# A helical minibinder against a PadR-family regulator

Target sequence: MHRRGDRLTSGRKFNTEELQLMLLCLLNGVPAHGYELIKRLDDISHGYYSPSPGVLYPALGQLESLGFAQVELSGKRKTYQITPAGQDHLQTHAERAQRLHAILQHAAKKMLWMKQAEESEADAAQATGWLPEFVDARKSLKAALLMQSQAGHAEQRRIVAILQRATQKILQASGKQ

Starting minibinder: EDVELSDEEREDLEDFLRRYRDDGFADDLLANAADRVGPGASEAEILRELYDFLRRFLGRRRR

Folding the sequences together gives this model.
Amino acid sequence: MHRRGDRLTSGRKFNTEELQLMLLCLLNGVPAHGYELIKRLDDISHGYYSPSPGVLYPALGQLESLGFAQVELSGKRKTYQITPAGQDHLQTHAERAQRLHAILQHAAKKMLWMKQAEESEADAAQATGWLPEFVDARKSLKAALLMQSQAGHAEQRRIVAILQRATQKILQASGKQ
Amino acid sequence: EDVELSDEEREDLEDFLRRYRDDGFADDLLANAADRVGPGASEAEILRELYDFLRRFLGRRRR
């Protein structure tokens, strides 16, 4: 599911609702200052995602305006705290929040792989828990799909059948279906 | 102008990202760099930010 918007920035972008859910997840554990939330996102993603203050603070302001977070002043700094309404919002969207966490965790492993693989593929495998052939297989599949981006409808249907079957098998545990 | 990567820096960036282009991760890193520099950023500003980020992140310990 590849978006084709901007020629340079065609990668995944977190929209406002997604950032809000990620922030609520973090606040659900512990109240925090804005700068701490940036650091926590950077830490959990191992450098992958560290939004600027210009992106983060408007999102926090919206959470406050919606009643999902509240602000407590401690000296000159604002501490954000999730509200009961914010907790309800997070529970309503729990499946989406879990997928966002999975996206960040997967990206964090890619960052670790990237950092270690220049020295040793074995170190990258150990750091991430990924087999090198698992990484190679994921890359090969994506490359194959890229080579088919101009495929006609008949070839697209063939590829859809393959992908749907693979997805079904990947999500099923080993054993009888 | 001063933002633009040198030819050497561009080669380094392209070589690094080539290893991760197949799974779309290079595109994601570019998108995150654009987000860090903010709306209205030029292509050159985004590439400079990404290059600088990768230099910091990787630490250049192999040299």

The target was the PadR N-terminal domain-containing protein, a transcription regulator from Pseudomonadota. Its binding site combined a helical surface, where Met111 and Met114 lay among the charged Lys110, Lys115 and Glu118, with loops carrying Arg12, Lys13, Tyr48 and Tyr49. The 63-residue binder approached it with three helices.

All structures and effects on binding described here were predicted by computation, and none was measured in an experiment. Each step was compared with the parent sequence, the best design up to that point.

## The central contacts and the target's N-terminal segment

The first step, D23E + N32L, was expected to reduce affinity sharply. In the parent sequence, binder Asp23 had hydrogen-bonded through its backbone to target Lys142, while binder Asn32 lay against target Tyr48 and hydrogen-bonded to its backbone. A leucine side chain could not supply that bond, a plausible cost, but the variant gave no reliable complex and neither mutation was tested alone.

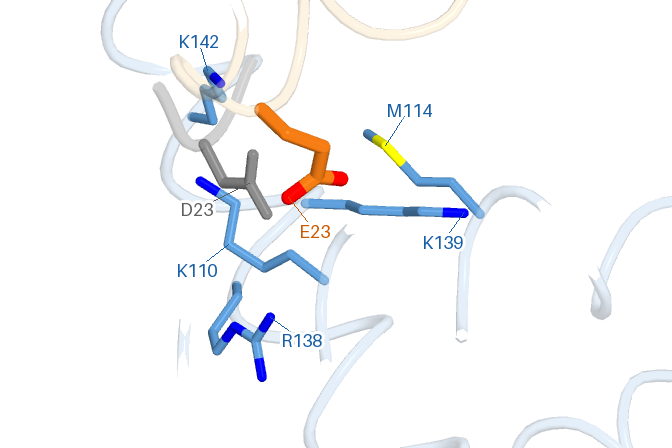
D23E near target Lys110, Lys139 and Lys142, with the old side chain in gray, the new one in orange and target residues in blue. Only one of the repeated predictions is pictured each time, with dashes for its possible hydrogen bonds; a bond that most other predictions lack is treated as absent in the text.

A large loss of affinity was also predicted for F25V + F57I. Binder Phe25 had rested on target Tyr48, Ala107, Lys110, Met111 and Met114, and binder Phe57 on both methionines and Lys115. Flexible methionine side chains mould well around aromatic rings, and the smaller, branched replacements probably left that surface poorly covered. No dependable binding mode emerged.

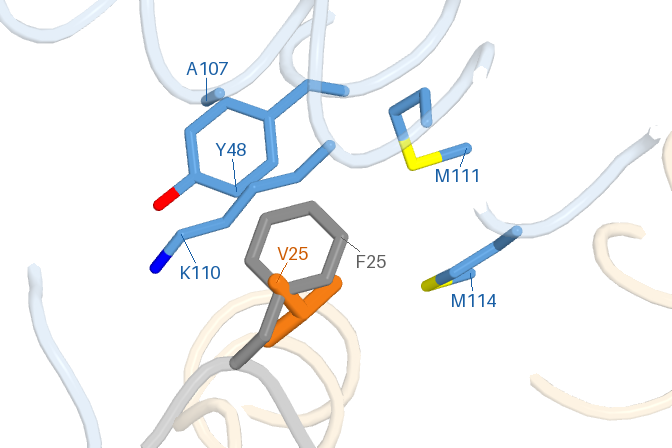
F25V among target Tyr48, Ala107, Lys110, Met111 and Met114.

I46T, made alone, was expected to weaken binding greatly. Ile46, in the binder's third helix, had joined Leu30, Glu43 and Leu47 in packing against target Leu8. A smaller, more polar threonine may have undermined that cluster in this background, although the variant could not be placed with enough certainty to tell.

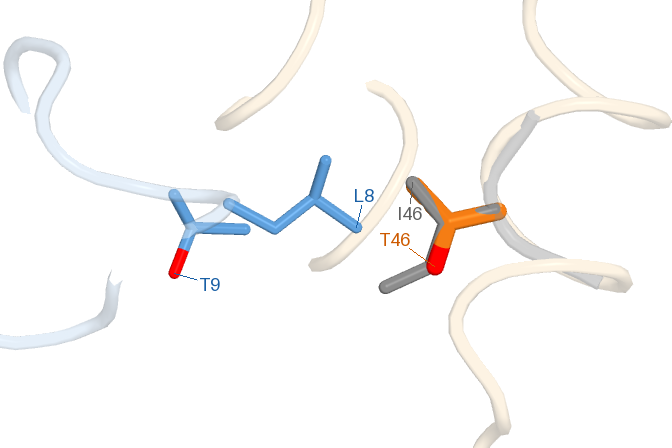
I46T beside target Leu8 and Thr9, with the variant laid onto the earlier design's pose.

D27Q + L30I was expected to enhance affinity and became the parent sequence. Both positions lay in the binder's second helix. Ile30 kept the contact with target Leu8, while Gln27 grazed Leu8 where Asp27 had grazed Ser10 and Gly11.

The clearer changes came elsewhere. Binder Asp28 exchanged its hydrogen bond to the target Arg12 backbone for one to Tyr48, and binder Asn32 and Ala34 gained packing on Tyr49 and Thr9, respectively. Contacts with target Ala107 and Gly11 lapsed. The helix may have settled more favorably, but the credit could not be divided between the mutations.

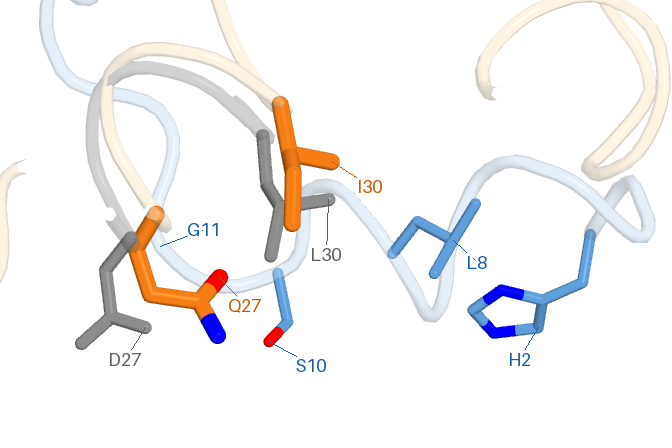
D27Q + L30I near target His2, Leu8, Ser10 and Gly11.

For D35L + E43W, the prediction was reduced affinity. Binder Asp35 had formed a salt bridge with target Arg12 and a hydrogen bond with Tyr49. Leucine kept the backbone bonds to Ser52 and packed on Tyr49 and Val55, but lacked the carboxylate for those two polar interactions. Binder Trp43 only brushed target Arg4 and Gly5, whereas Glu43 had packed on Arg4 and Leu8. Either loss could have mattered, and the pair was dropped.

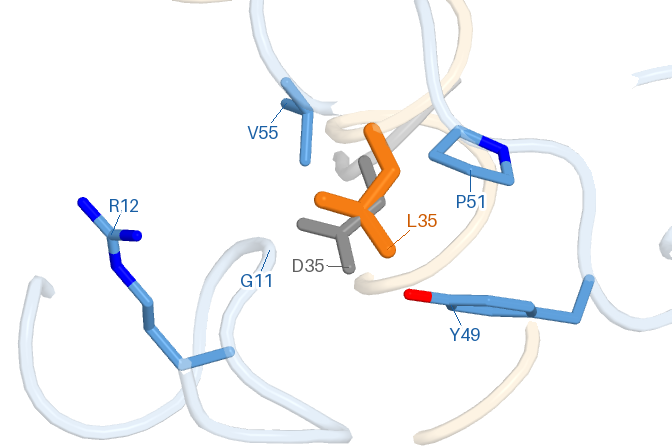
D35L with target Arg12, Tyr49, Pro51 and Val55.

## The binder's third helix and tail

The next step, R62I, was expected to enhance affinity and was carried forward. Neither residue at this position in the binder's tail made lasting contact with the target. Binder Phe57 gained a backbone hydrogen bond to target Lys115, while Ala34 lost its contact with target Thr9 and Ile46 its contact with Leu8. Any benefit appeared indirect, and the contacts did not establish its cause.

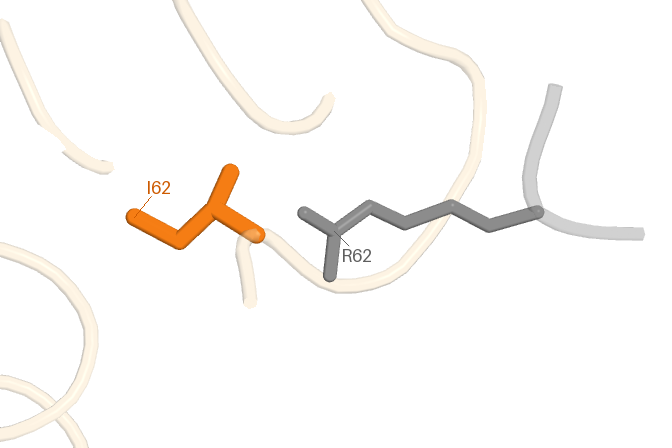
R62I, with the old binder laid onto the new pose and no target residue close enough to draw.

With F57I alone, predicted affinity fell steeply. Binder Phe57 had spanned target Met111, Met114 and Lys115, but isoleucine reached only Met111 and the backbone bond to Lys115 disappeared. A new contact between binder Asp23 and target Lys142 did not compensate. Hydrophobicity alone was evidently insufficient, suggesting that the ring's breadth mattered.

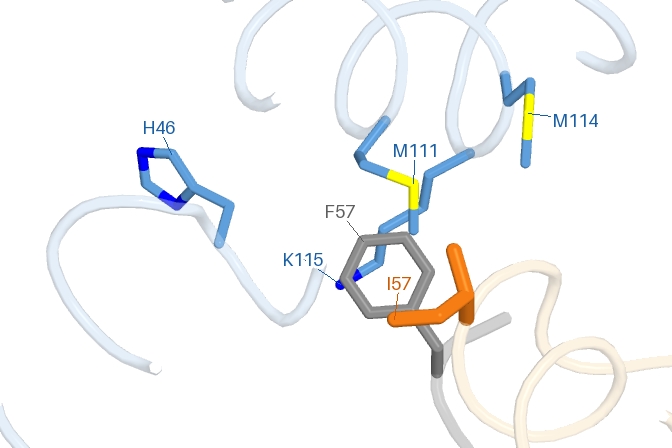
F57I facing target His46, Met111, Met114 and Lys115.

I30W + F57Q was likewise expected to reduce affinity substantially. Binder Trp30 still lay on target Leu8, while Gln57, like isoleucine before it, retained only Met111. Binder Leu58 gained a contact with target Met114, without rescuing the design. The result again pointed to the ring at position 57, though the bulky tryptophan may have contributed.

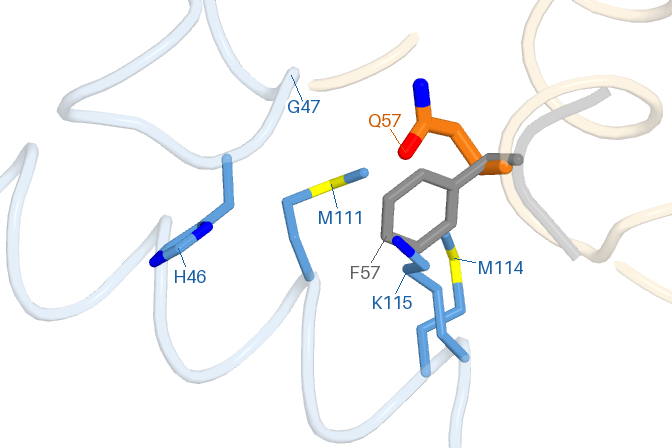
F57Q near target His46, Gly47, Met111, Met114 and Lys115.

Enhanced affinity was predicted for D7E + I46T, which became the parent sequence. Position 7, in the binder's first helix, had no persistent target contact before or after. Thr46 gave up the packing that Ile46 had made on target Thr9. Elsewhere, binder Pro39 gained target Val55 and binder Phe25 lost Met114.

I46T had fared very differently in the starting design. By this step Ile46 had already left target Leu8, so replacing it may have cost less. D7E could also have been responsible, and the contacts did not settle the matter.

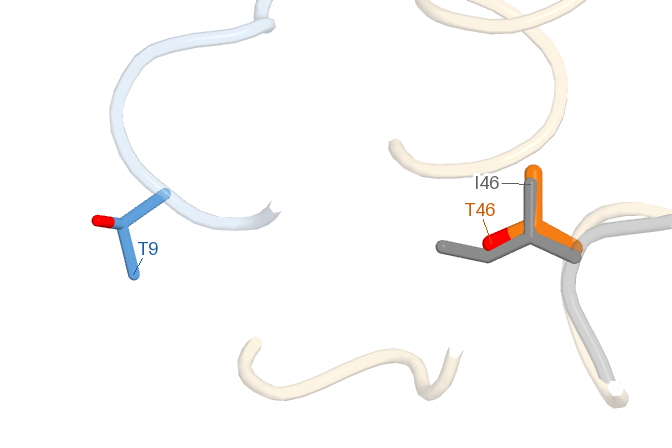
I46T beside target Thr9.

## The helical surface around Met114 and the Tyr48 loop

F16L was expected to reduce affinity markedly. Phe16, in the binder's first helix, had packed on target Met114 and Glu118, whereas leucine held no steady contact. The binder shifted, losing the salt bridge from Arg19 to target Glu118, the packing of Tyr20 on Met114 and the backbone bond from Asp22 to Lys142. Binder Phe25 and Leu29 picked up Met114 and Tyr48, respectively, but the ring at position 16 seemed necessary to hold the first helix in place.

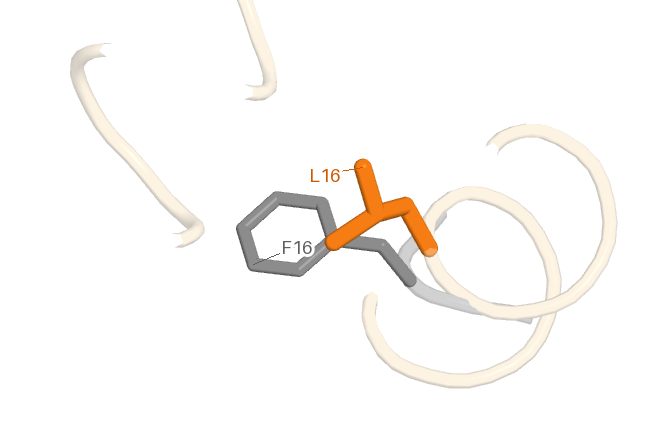
F16L, with the old binder laid onto the new pose and no target residue within drawing range.

D22E + R60H left expected affinity essentially unchanged, so the parent sequence stayed. In the binder's loops, Glu22 preserved the backbone hydrogen bond to target Lys142, an interaction that needed no particular side chain. His60 only skimmed target Glu118, where Arg60 had packed against it and bonded to the Lys115 backbone. These peripheral contacts appeared dispensable in this combination.

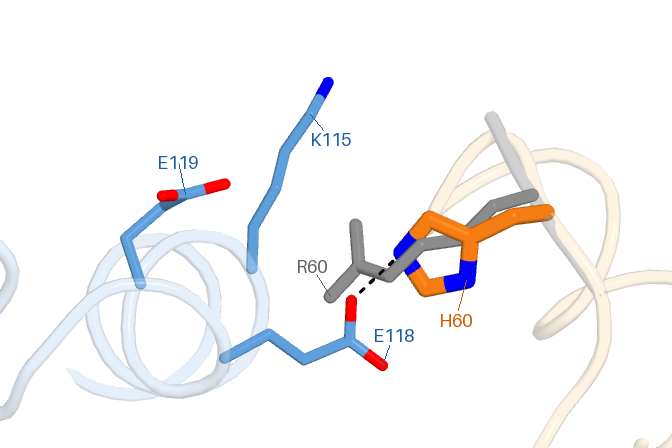
R60H near target Lys115, Glu118 and Glu119.

N32H + L58I brought a large predicted drop in affinity. The binder adopted a different pose, with His32 packing on and hydrogen-bonding to target Tyr35. Asn32 had instead bonded to the Tyr48 backbone and rested on Tyr49. Binder Ile58 also lost the contact that Leu58 had made with target Lys115. The larger ring may have fitted the tyrosine loop poorly, or the β-branched isoleucine may have disturbed the third helix.

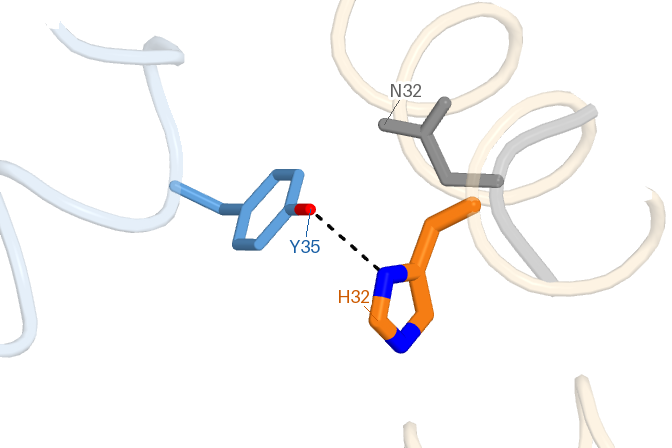
N32H beside target Tyr35, with the old binder laid onto the new pose.

The step F16M + N32S was also expected to reduce affinity severely, and it yielded no trustworthy complex. Methionine removed the binder ring that had covered target Met114 and Glu118, and serine was perhaps too short to reach the Tyr48 backbone as asparagine had. Since F16L alone had been damaging, the change at position 16 might have been enough to explain the result.

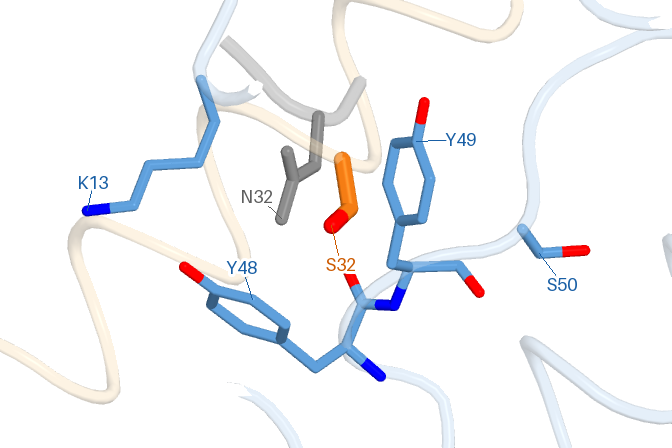
N32S near target Lys13, Tyr48, Tyr49 and Ser50, with the variant laid onto the earlier design's pose.

## The rim of the interface

Y20L was expected to enhance affinity, and it entered the parent sequence. Leu20, at the end of the binder's first helix, kept the packing on target Met114 and added a backbone hydrogen bond to Lys139. Binder Arg21 now packed on Lys139, and Asp22 replaced its backbone bond to Lys142 with salt bridges to both Lys110 and Lys142. Binder Asp23 lost its bridge to Lys110, and Arg60 its packing on Glu118. A compact hydrophobic side chain apparently let the adjoining loop settle against the target's lysines.

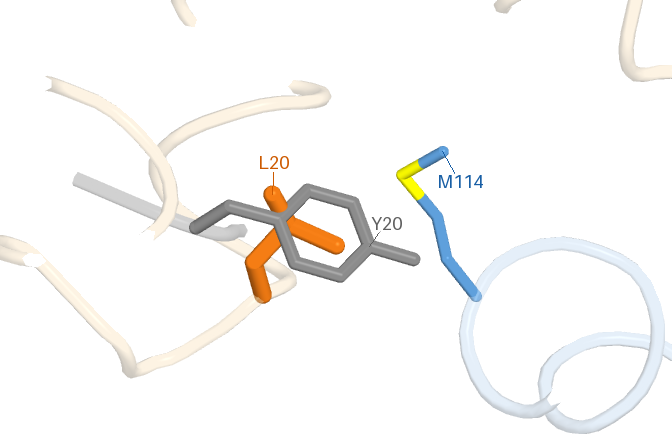
Y20L against target Met114.

For D28E + A41Q, a large reduction in affinity was expected. Binder Glu28 kept the hydrogen bond and packing with target Tyr48 but lost the salt bridge and packing that Asp28 had made with Lys13. Loop position 41 engaged the target in neither form. Binder contacts with target Arg12, Val55 and Glu119 also lapsed, although Asn32 gained packing on Tyr48. The extra methylene probably misplaced the carboxylate, but A41Q could not be excluded as a cause.

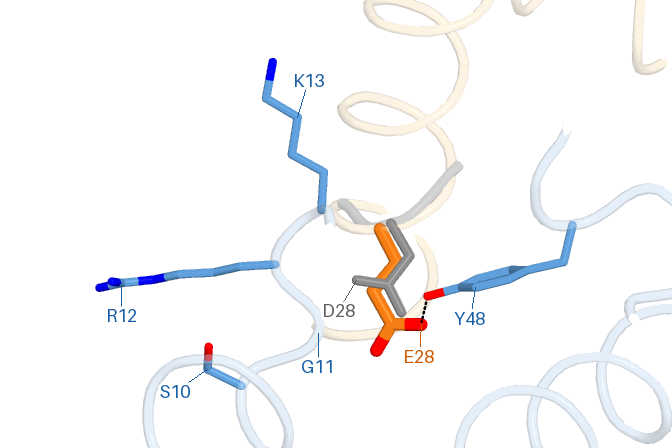
D28E among target Gly11, Arg12, Lys13 and Tyr48.

S42T was predicted to have little effect on affinity and was not retained. Neither serine nor threonine in this binder loop made sustained contact with the target, consistent with a position that tolerated an added methyl group.

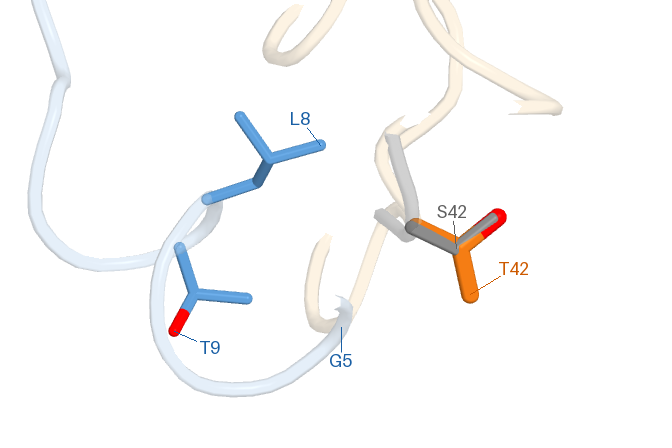
S42T near target Gly5, Leu8 and Thr9.

L20Q was expected to reduce affinity strongly. Binder Gln20 still touched target Met114, but the backbone bond to Lys139 was gone, as was the packing of binder Arg21 on that lysine. Together with Y20L, this suggested that merely being smaller than tyrosine was insufficient. Leucine's nonpolar, branched shape seemed to seat this part of the binder better than either alternative.

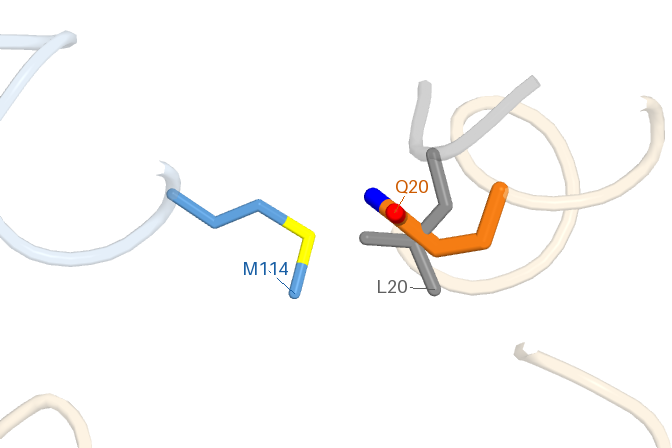
L20Q beside target Met114, with the old binder laid onto the new pose.

## The whole interface

The best design carried D7E + Y20L + D27Q + L30I + I46T + R62I. It was expected to bind far better than the starting design, and its interface was predicted with confidence.

Final minibinder: EDVELSEEEREDLEDFLRRLRDDGFAQDLIANAADRVGPGASEAETLRELYDFLRRFLGRRIR

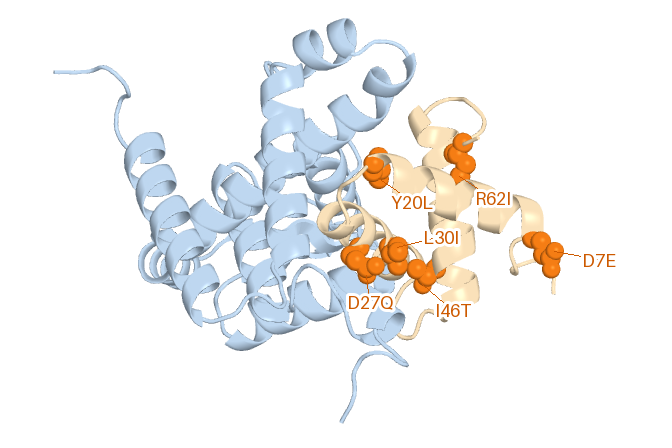
The final complex, with the target in pale blue, the binder in pale orange and side chains that differ from the start as orange spheres.

The predictions favored broad hydrophobic coverage of target Met111 and Met114. Phenylalanine at binder positions 16 and 57 and leucine at 20 had the clearest support, each from single mutations. Phe25, Leu29, Phe53 and Leu54 completed the patch, although none was tested alone.

Around this core, the predictions favored closely fitted polar groups: binder Asp28 against target Lys13 and Tyr48, Asn32 at the Tyr48 backbone, and Asp35 against Arg12 and Tyr49. That evidence came only from paired mutations. Binder Arg19 and Arg60 met the target's acidic Glu118, Arg21 met Asp136, and Asp22 bridged Lys110 and Lys142.

The changes to avoid, on these predictions, were replacing the central rings with smaller or non-aromatic side chains, putting glutamine at position 20 and, less certainly, altering the length or polarity of residues 28, 32 and 35. Peripheral positions offered more freedom, though the contrasting results for I46T showed that this could depend on the rest of the sequence.